Q: The target is an SCP-like extracellular protein from Cyanophyceae, possibly a single domain of it: MLASHNRYRTELNLPPLRWSDQLAQNAQGWANELAARGGRRLVHSQGTGEGENLWMGTSGYFSYDDMVAGWGDEKRHFRPGTFPNVSTTGNWADVGHYTQIIWRDTTHVGCALSTAGGNDILVCRYSPPGNYYGRRVY

The starting binder is an antibody Fv: VH: QVQLVQSGAEVKKPGASVKVSCKASGYTFTRYAIHWVRQAPGQGLEWMGWITPEDGDANYAQKVQGRVTMTADTSTSTAYMDLRSLRSDDTAVYYCARQDDRYGLSVWGQGTTVTVSS VL: DIVMTQTPLSLSVTPGQPASISCKSSQSVLGWGGRTALYWYLQKPGQPPQLLIYEGSNRFSGVPDRFSGSGSGTDFTLKISRVEAEDVGIYYCMQHASASITFGQGTKVEIK

Here is the predicted structure of the unmutated complex.
């Protein structure tokens, strides 16, 4: 997971993220909560003060690299600039996972997986969080 | 030590323009947006827009769209708000404020009084 | 734009008594990733606004612990457990959950 994130950052000459066990523990807590809810809907946590990327897909079909690539592939719609004006689609939500991965001021990531309802659920947490209005992504 | 220092009071006639400056110090000017917020006498706060100094990208409130231009001079660490076609209801104190990520608008200038009267 | 509605618009408080200010938004003020983009400001007479509470409930540096923020989604509250003379001024809530910032109308707090 960390290496997959850092491939996107390295291609932009950005400092690599470091792994945080605390962020991973926090991510596991939320992944477990989503699993307890049935594992069929992604919902962001609230009030954490951390950035958050969520992924869901058929259990056993996707590697961690595949999951991160699902976020990273949003770069095809990414337009460098000031958040939220960073998508060629006109909707920043179409690139929001990617912009968090490449957020210049984010220094740490931690991720966790849970499985329920036939789905794998990946939660990644970021600190400092990204995707603030009025800031350049990088 | 982060500080925003604004230009002095202005008196203008209807139809004129005003340009208010906001000089930043104590931080990397290009990294953070500068917002402009005004307050008419006895009224609440009204957001006008923001400028990103690094690339000059700006976003304006709908009410002032077409009459305002926000710019930044990175060589002097100074943001500007130029309001054109002034009306009497543009009489207000104009504030600049720096956007801090989690903290929102945590650093404010002292304000610039603009009076529009015939 | 997200409309921010404050109640009451004016509040007269005996020193040492509590005060409570409500802020309701026309839609959710959750930013990307579920972040609460709700802020409280105090504007003392003759001064620019100053930040009190960020992200709904966190006190900014130097803000006394008699100030507290609570709420979620569309309903937020600022409480002052014991109003002091230095707390006089106009309190604003603000949202930055969209590209356009909006403020509440303000609540004037006076000592009676």
């Amino acid at each position: 997971m960390l290496a997959s994130h850092n491939r996107y950052r390295t291609e932009l000459n950005l400092p690599p993220l470091r792994w945080s066990d605390q962020l991973a523990q926090n991510a596991q807590g939320w992944a477990n909560e989503l699993a307890a809810r049935g594992g069929r809907r992604l919902v962001h946590s609230q009030g954490t003060g951390e950035g958050e990327n969520l992924w869901m897909g058929t259990s056993g079909y996707f590697s961690y690299d595949d999951m991160v690539a699902g976020w990273g592939d949003e770069k095809r719609h990414f337009r460098p600039g000031t958040f939220p004006n960073v998508s060629t689609t006109g909707n920043w939500a179409d690139v929001g996972h990617y912009t968090q991965i490449i957020w210049r001021d984010t220094t740490h990531v931690g991720c966790a997986l849970s499985t329920a309802g036939g789905n794998d659920i990946l939660v990644c947490r970021y600190s400092p969080p990204g995707n603030y209005y009025g800031r350049r992504v990088y | 030590q982060v500080q925003l220092v604004q230009s002095g009071a202005e008196v203008k006639k209807p139809g004129a323009s005003v340009k208010v400056s906001c000089k930043a110090s104590g931080y990397t000017f290009t990294r953070y947006a500068i917002h402009w917020v005004r307050q008419a006498p006895g009224q609440g706060l009204e957001w006008m827009g923001w400028i990103t100094p690094e690339d000059g990208d700006a976003n304006y409130a709908q009410k002032v769209q077409g009459r305002v231009t926000m710019t930044a001079d990175t060589s002097t660490s100074t943001a500007y708000m130029d309001l054109r076609s002034l009306r009497s209801d543009d009489t207000a104190v104009y504030y600049c404020a720096r956007q801090d990520d989690r903290y929102g608008l945590s650093v404010w200038g002292q304000g610039t009084t603009v009076t529009v009267s015939s | 734009d997200i409309v921010m509605t404050q109640t009451p618009l004016s509040l007269s408080v005996t020193p040492g008594q509590p005060a409570s200010i409500s802020c309701k938004s026309s839609q959710s003020v959750l930013g990307w990733g579920g972040r609460t983009a709700l802020y409280w400001y105090l504007q003392k007479p003759g001064q620019p606004p100053q930040l009190l509470i960020y992200e709904g409930s966190n006190r900014f540096s130097g803000v006394p612990d008699r100030f507290s923020g609570s709420g979620s989604g569309t309903d937020f509250t600022l409480k002052i457990s014991r109003v002091e003379a230095e707390d006089v001024g106009i309190y604003y809530c603000m949202q930055h959950a969209s590209a356009s910032i909006t403020f509440g109308q303000g609540t004037k707090v006076e000592i009676k």

Where do they meet?

A: Mostly on target loops. The heavy chain (HC) covers target T82, R104 and Y132 to R136, while the light chain (LC) reaches target Q46, G47, W92 and N131 to Y133. Numbering is sequential along each chain. Every structure and binding outcome here is a prediction from a modelled interface, not a measurement.

Q: What does HC D55P+R102Y do?

A: It is predicted to bind far worse than the start. HC D55 made a hydrogen bond to target T82 and a salt bridge to target R136, neither possible for proline, while HC R102 only grazed the target. The mutant cannot be placed reliably, so blaming proline is an inference.

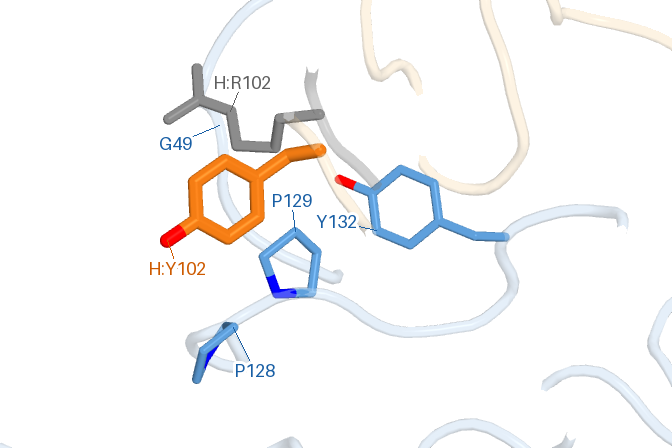
HC R102Y near target G49 and Y132, with the old side chain gray, the new one orange and target residues blue. Each close-up shows one of several predicted models, with close polar atoms joined by dashes; a bond that most other predictions lack is treated as absent in the text.

Q: And LC W32N+S98M?

A: The modelled interface deteriorates sharply, leaving no dependable arrangement. LC W32 rested against target W92, G96 and N131, whereas LC S98 was peripheral. Losing the large aromatic surface is the likelier cause.

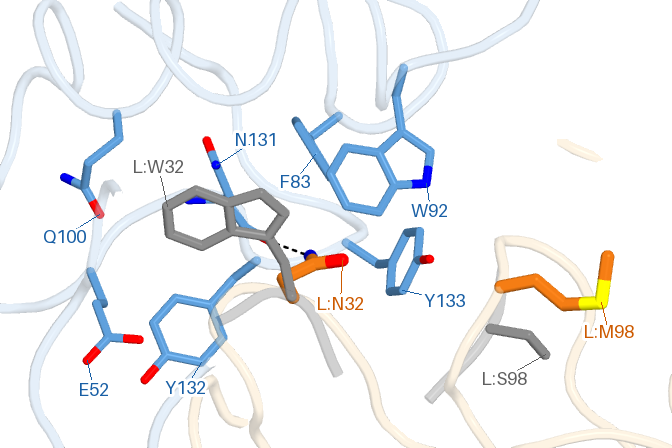
LC W32N+S98M with target W92, N131 and Y133.

Q: What about HC R31Y?

A: It is predicted to weaken binding. Tyrosine removes a positive charge near target R104 while keeping the packing there and the backbone hydrogen bond to target R135. Elsewhere, HC W50 gains target P84 and LC A99 loses target Y133. These contacts do not clearly explain the decline.

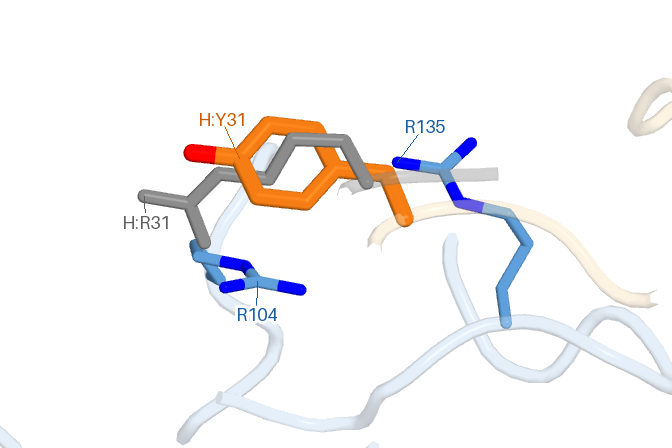
HC R31Y beside target R104 and R135.

Q: How does HC D101I + LC H96I fare?

A: The pair is predicted to be severely damaging, and its placement is uncertain. Isoleucine cannot reproduce the salt bridge from HC D101 to target R135, or the flat ring LC H96 offered target Y133. Either loss could matter.

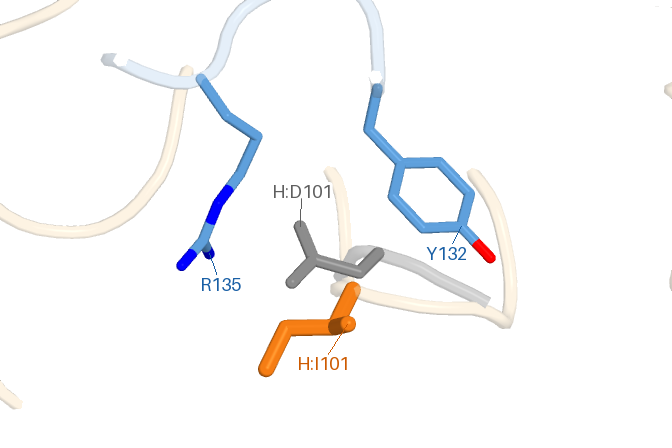
HC D101I with target Y132 and R135.

Q: What happens with LC G34H?

A: Predicted binding is much worse, with no trustworthy complex. The glycine's backbone was hydrogen-bonded to that of target G47. Such a close approach may leave little room for a side chain, or the loop may need glycine's flexibility.

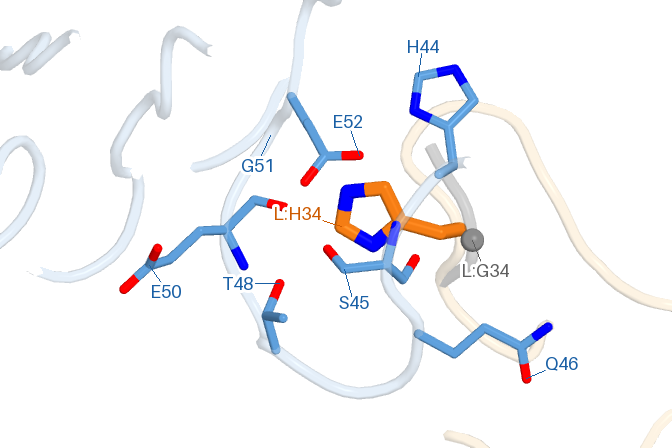
LC G34H near target H44, S45 and Q46.

Q: And LC H96W+S98T?

A: The modelled interface improves greatly, and this design replaces the start as the current lead. LC W96 lies against target Y133, as histidine did, and its broader ring plausibly covers the tyrosine better. LC T98, like serine, only brushes that residue. HC W50 and D55 gain packing on target P84 and R136 respectively, while LC W32 loses target G96. This comparison cannot credit either mutation alone.

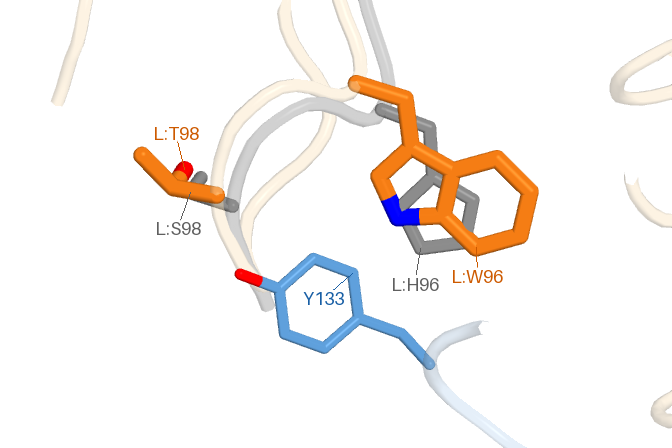
LC H96W+S98T beside target Y133.

Q: On that lead, what does LC G34D do?

A: It is predicted to impair binding. Glycine here only skims target H44 to G47. Aspartate adds packing on target H44 and a backbone hydrogen bond to target Q46, but LC L30 loses target Q46 and LC A99 loses target Y133. Accommodating a side chain may shift the light chain.

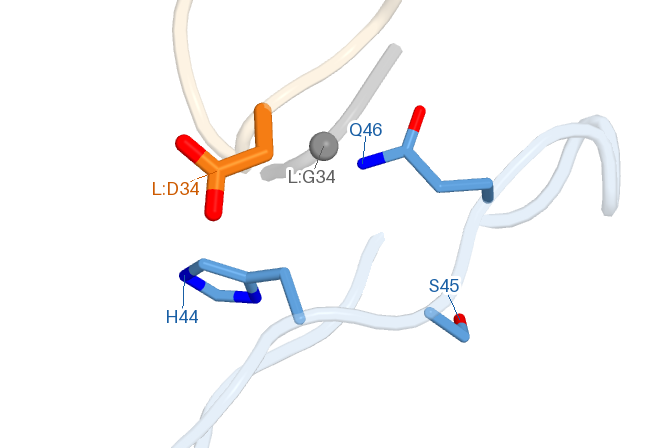
LC G34D with target H44, S45 and Q46.

Q: What about HC R102S?

A: This design is predicted to bind worse than the current lead. Arginine lightly touched target G49 and Y132, and serine retains only the latter. Arginine's reach or charge may help, but such faint contacts explain little.

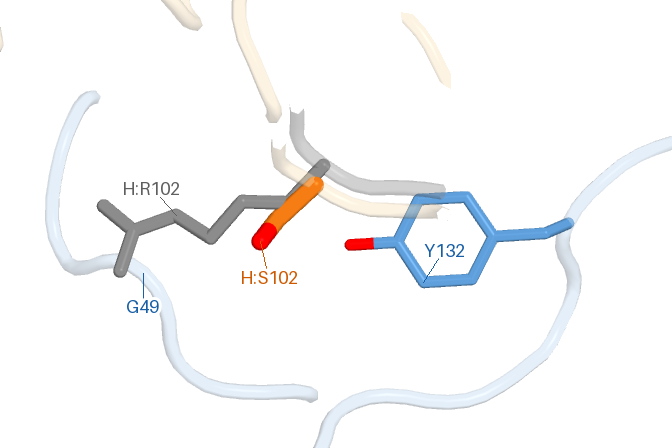
HC R102S near target G49 and Y132.

Q: And HC Q99W?

A: A large loss of binding is predicted, and the model settles on no convincing complex. Glutamine hydrogen-bonded to the backbone of target Y133. Tryptophan probably forfeits that bond and crowds the middle of the interface.

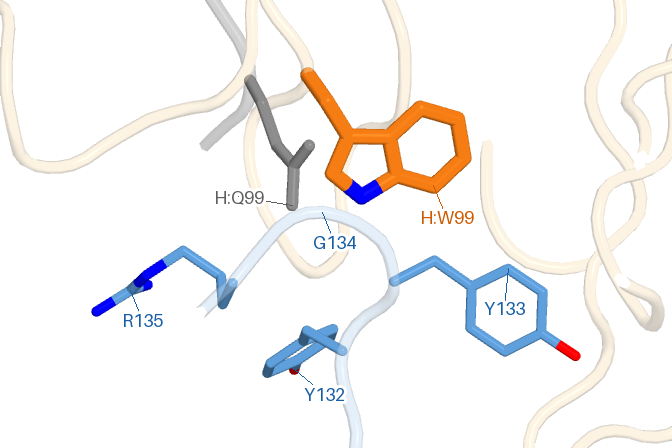
HC Q99W with target Y132, Y133, G134 and R135.

Q: What comes of HC R31Y + LC W32Y?

A: The pair is predicted to be tolerated, with binding about unchanged, so the current lead stays. HC Y31 trades this lead's salt bridge with target D105 for packing on target R104. LC Y32 keeps target W92 and N131 and adds hydrogen bonds to target N53, Q100 and the E52 backbone. Since HC R31Y alone hurt the starting design, a light-chain gain may be offsetting a heavy-chain loss.

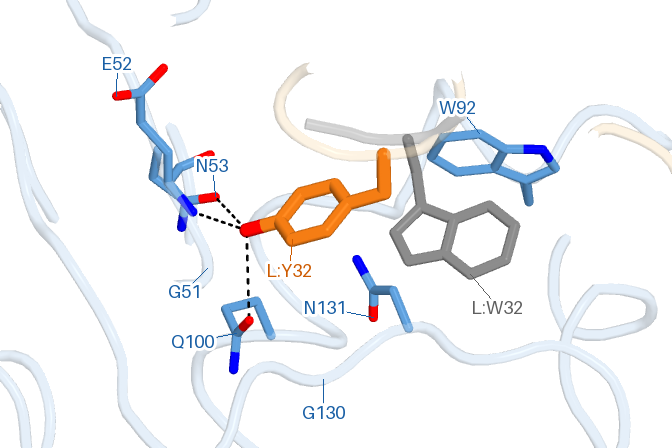
LC W32Y among target E52, N53, W92, Q100 and N131.

Q: How about HC R102K + LC L30T?

A: The modelled interface deteriorates. Lysine keeps the charge but loses the faint contact with target G49, and the shorter threonine gives up most of leucine's packing on target Q46. Their shares cannot be separated.

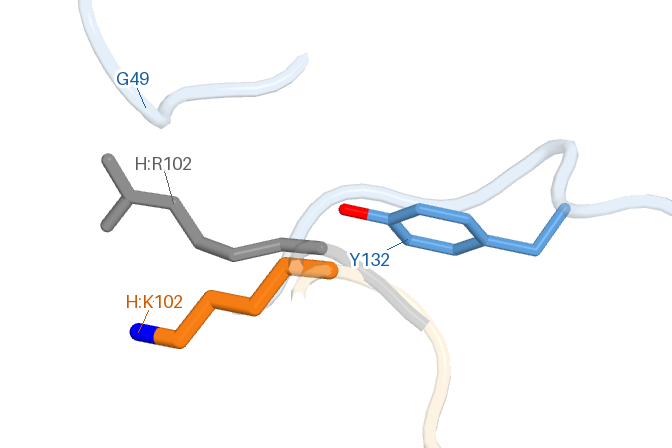
HC R102K near target G49 and Y132.

Q: And HC E54D+D101F?

A: Together they are predicted to weaken binding greatly. The shorter HC D54 loses the salt bridge to target R104. HC F101 still leans on target R135 but loses the salt bridge to it and the packing on target Y132. HC T52 also loses its hydrogen bond to the target G134 backbone. These target arginines seem to need acids with the right reach.

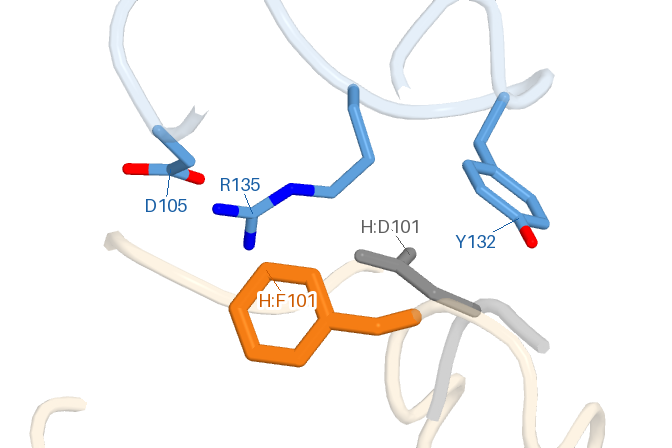
HC D101F with target D105, Y132 and R135.

Q: What does HC Y32D + LC G34Y do?

A: It is predicted to bind worse. Both original residues made only glancing contact; now HC D32 forms a salt bridge with target R135 and LC Y34 rests on target E50, G51 and E52. Those gains do not explain the result, though it fits the other setbacks on replacing LC G34.

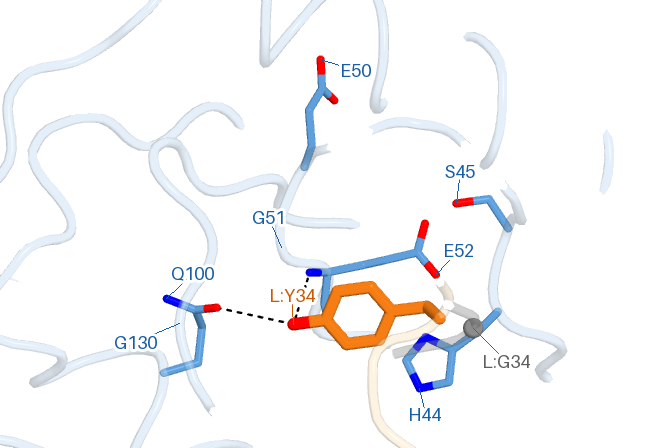
LC G34Y near target E50, G51 and E52.

Q: What about LC W96L?

A: The modelled interface deteriorates markedly. Leucine still meets target Y133, but HC T52 loses its hydrogen bond to target G134, and HC E54 and D57 lose packing on target R136 and T82. With LC T98 unchanged, this shows that tryptophan matters in the current lead, perhaps by seating the target loop against both chains.

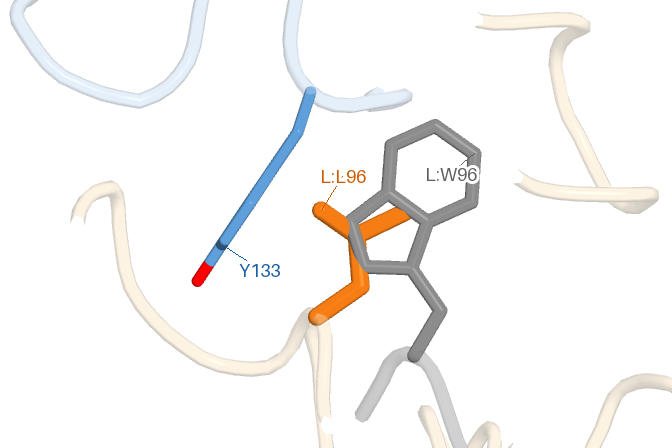
LC W96L beside target Y133.

Q: And HC D57T?

A: It is predicted to strengthen binding and becomes the current lead. Aspartate sat against target T82, which threonine scarcely reaches, so added contact at this position is not the explanation. Removing a charge near the acidic HC E54 and D55 might ease repulsion or the cost of shedding water.

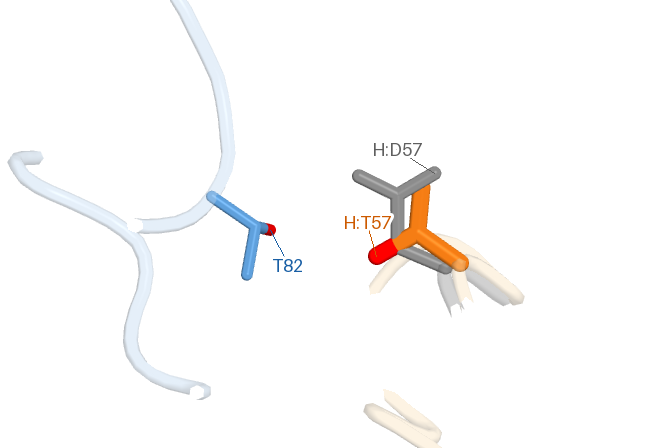
HC D57T beside target T82.

Q: What does HC A33H do to that lead?

A: It is predicted to impair binding severely, with no reliable placement on the target. Alanine's methyl group fitted against target G134, where a histidine ring probably lacks room.

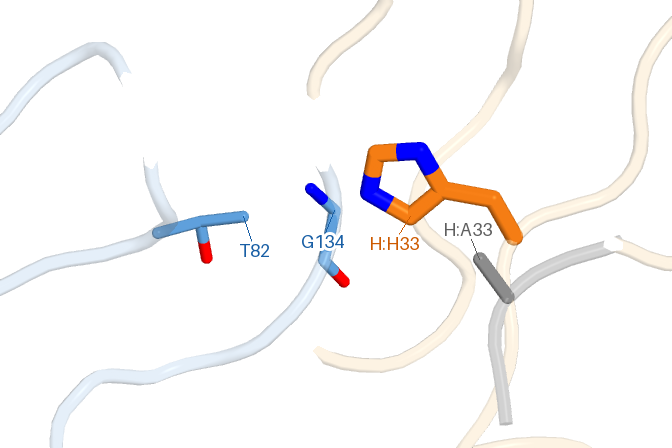
HC A33H with target T82 and G134.

Q: Which design comes out best overall?

A: The one carrying HC D57T + LC H96W+S98T, predicted to bind far better than the start, with a confidently modelled interface: VH: QVQLVQSGAEVKKPGASVKVSCKASGYTFTRYAIHWVRQAPGQGLEWMGWITPEDGTANYAQKVQGRVTMTADTSTSTAYMDLRSLRSDDTAVYYCARQDDRYGLSVWGQGTTVTVSS VL: DIVMTQTPLSLSVTPGQPASISCKSSQSVLGWGGRTALYWYLQKPGQPPQLLIYEGSNRFSGVPDRFSGSGSGTDFTLKISRVEAEDVGIYYCMQWATASITFGQGTKVEIK

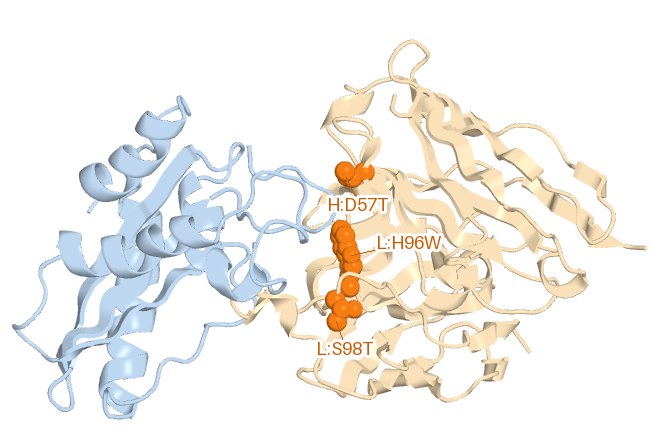
The whole final complex, with the target pale blue, the binder pale orange and side chains that differ from the start as orange spheres.

Q: So what does this target want from a binder?

A: The predictions favor a close fit around target Y132 to R136. That means a broad aromatic ring, LC W96, against target Y133, with HC Q99 bonding to that tyrosine's backbone. At target G134, they favor a small HC A33, flanked by the ring of HC W50 and the hydroxyl of HC T52.

Acids at HC E54, D55 and D101 pair with target R104, R136 and R135 respectively, while neutral threonine is preferred to aspartate at HC 57. Around the edge, the predictions favor an aromatic at LC 32 against target W92, glycine at LC 34, and the arginines at HC 31 and 102.

They disfavor bulky rings at HC 33 and 99, leucine at LC 96, and designs that give up the paired acids. Extra contacts alone do not ensure better predicted binding, as the mutations at LC 34 illustrate.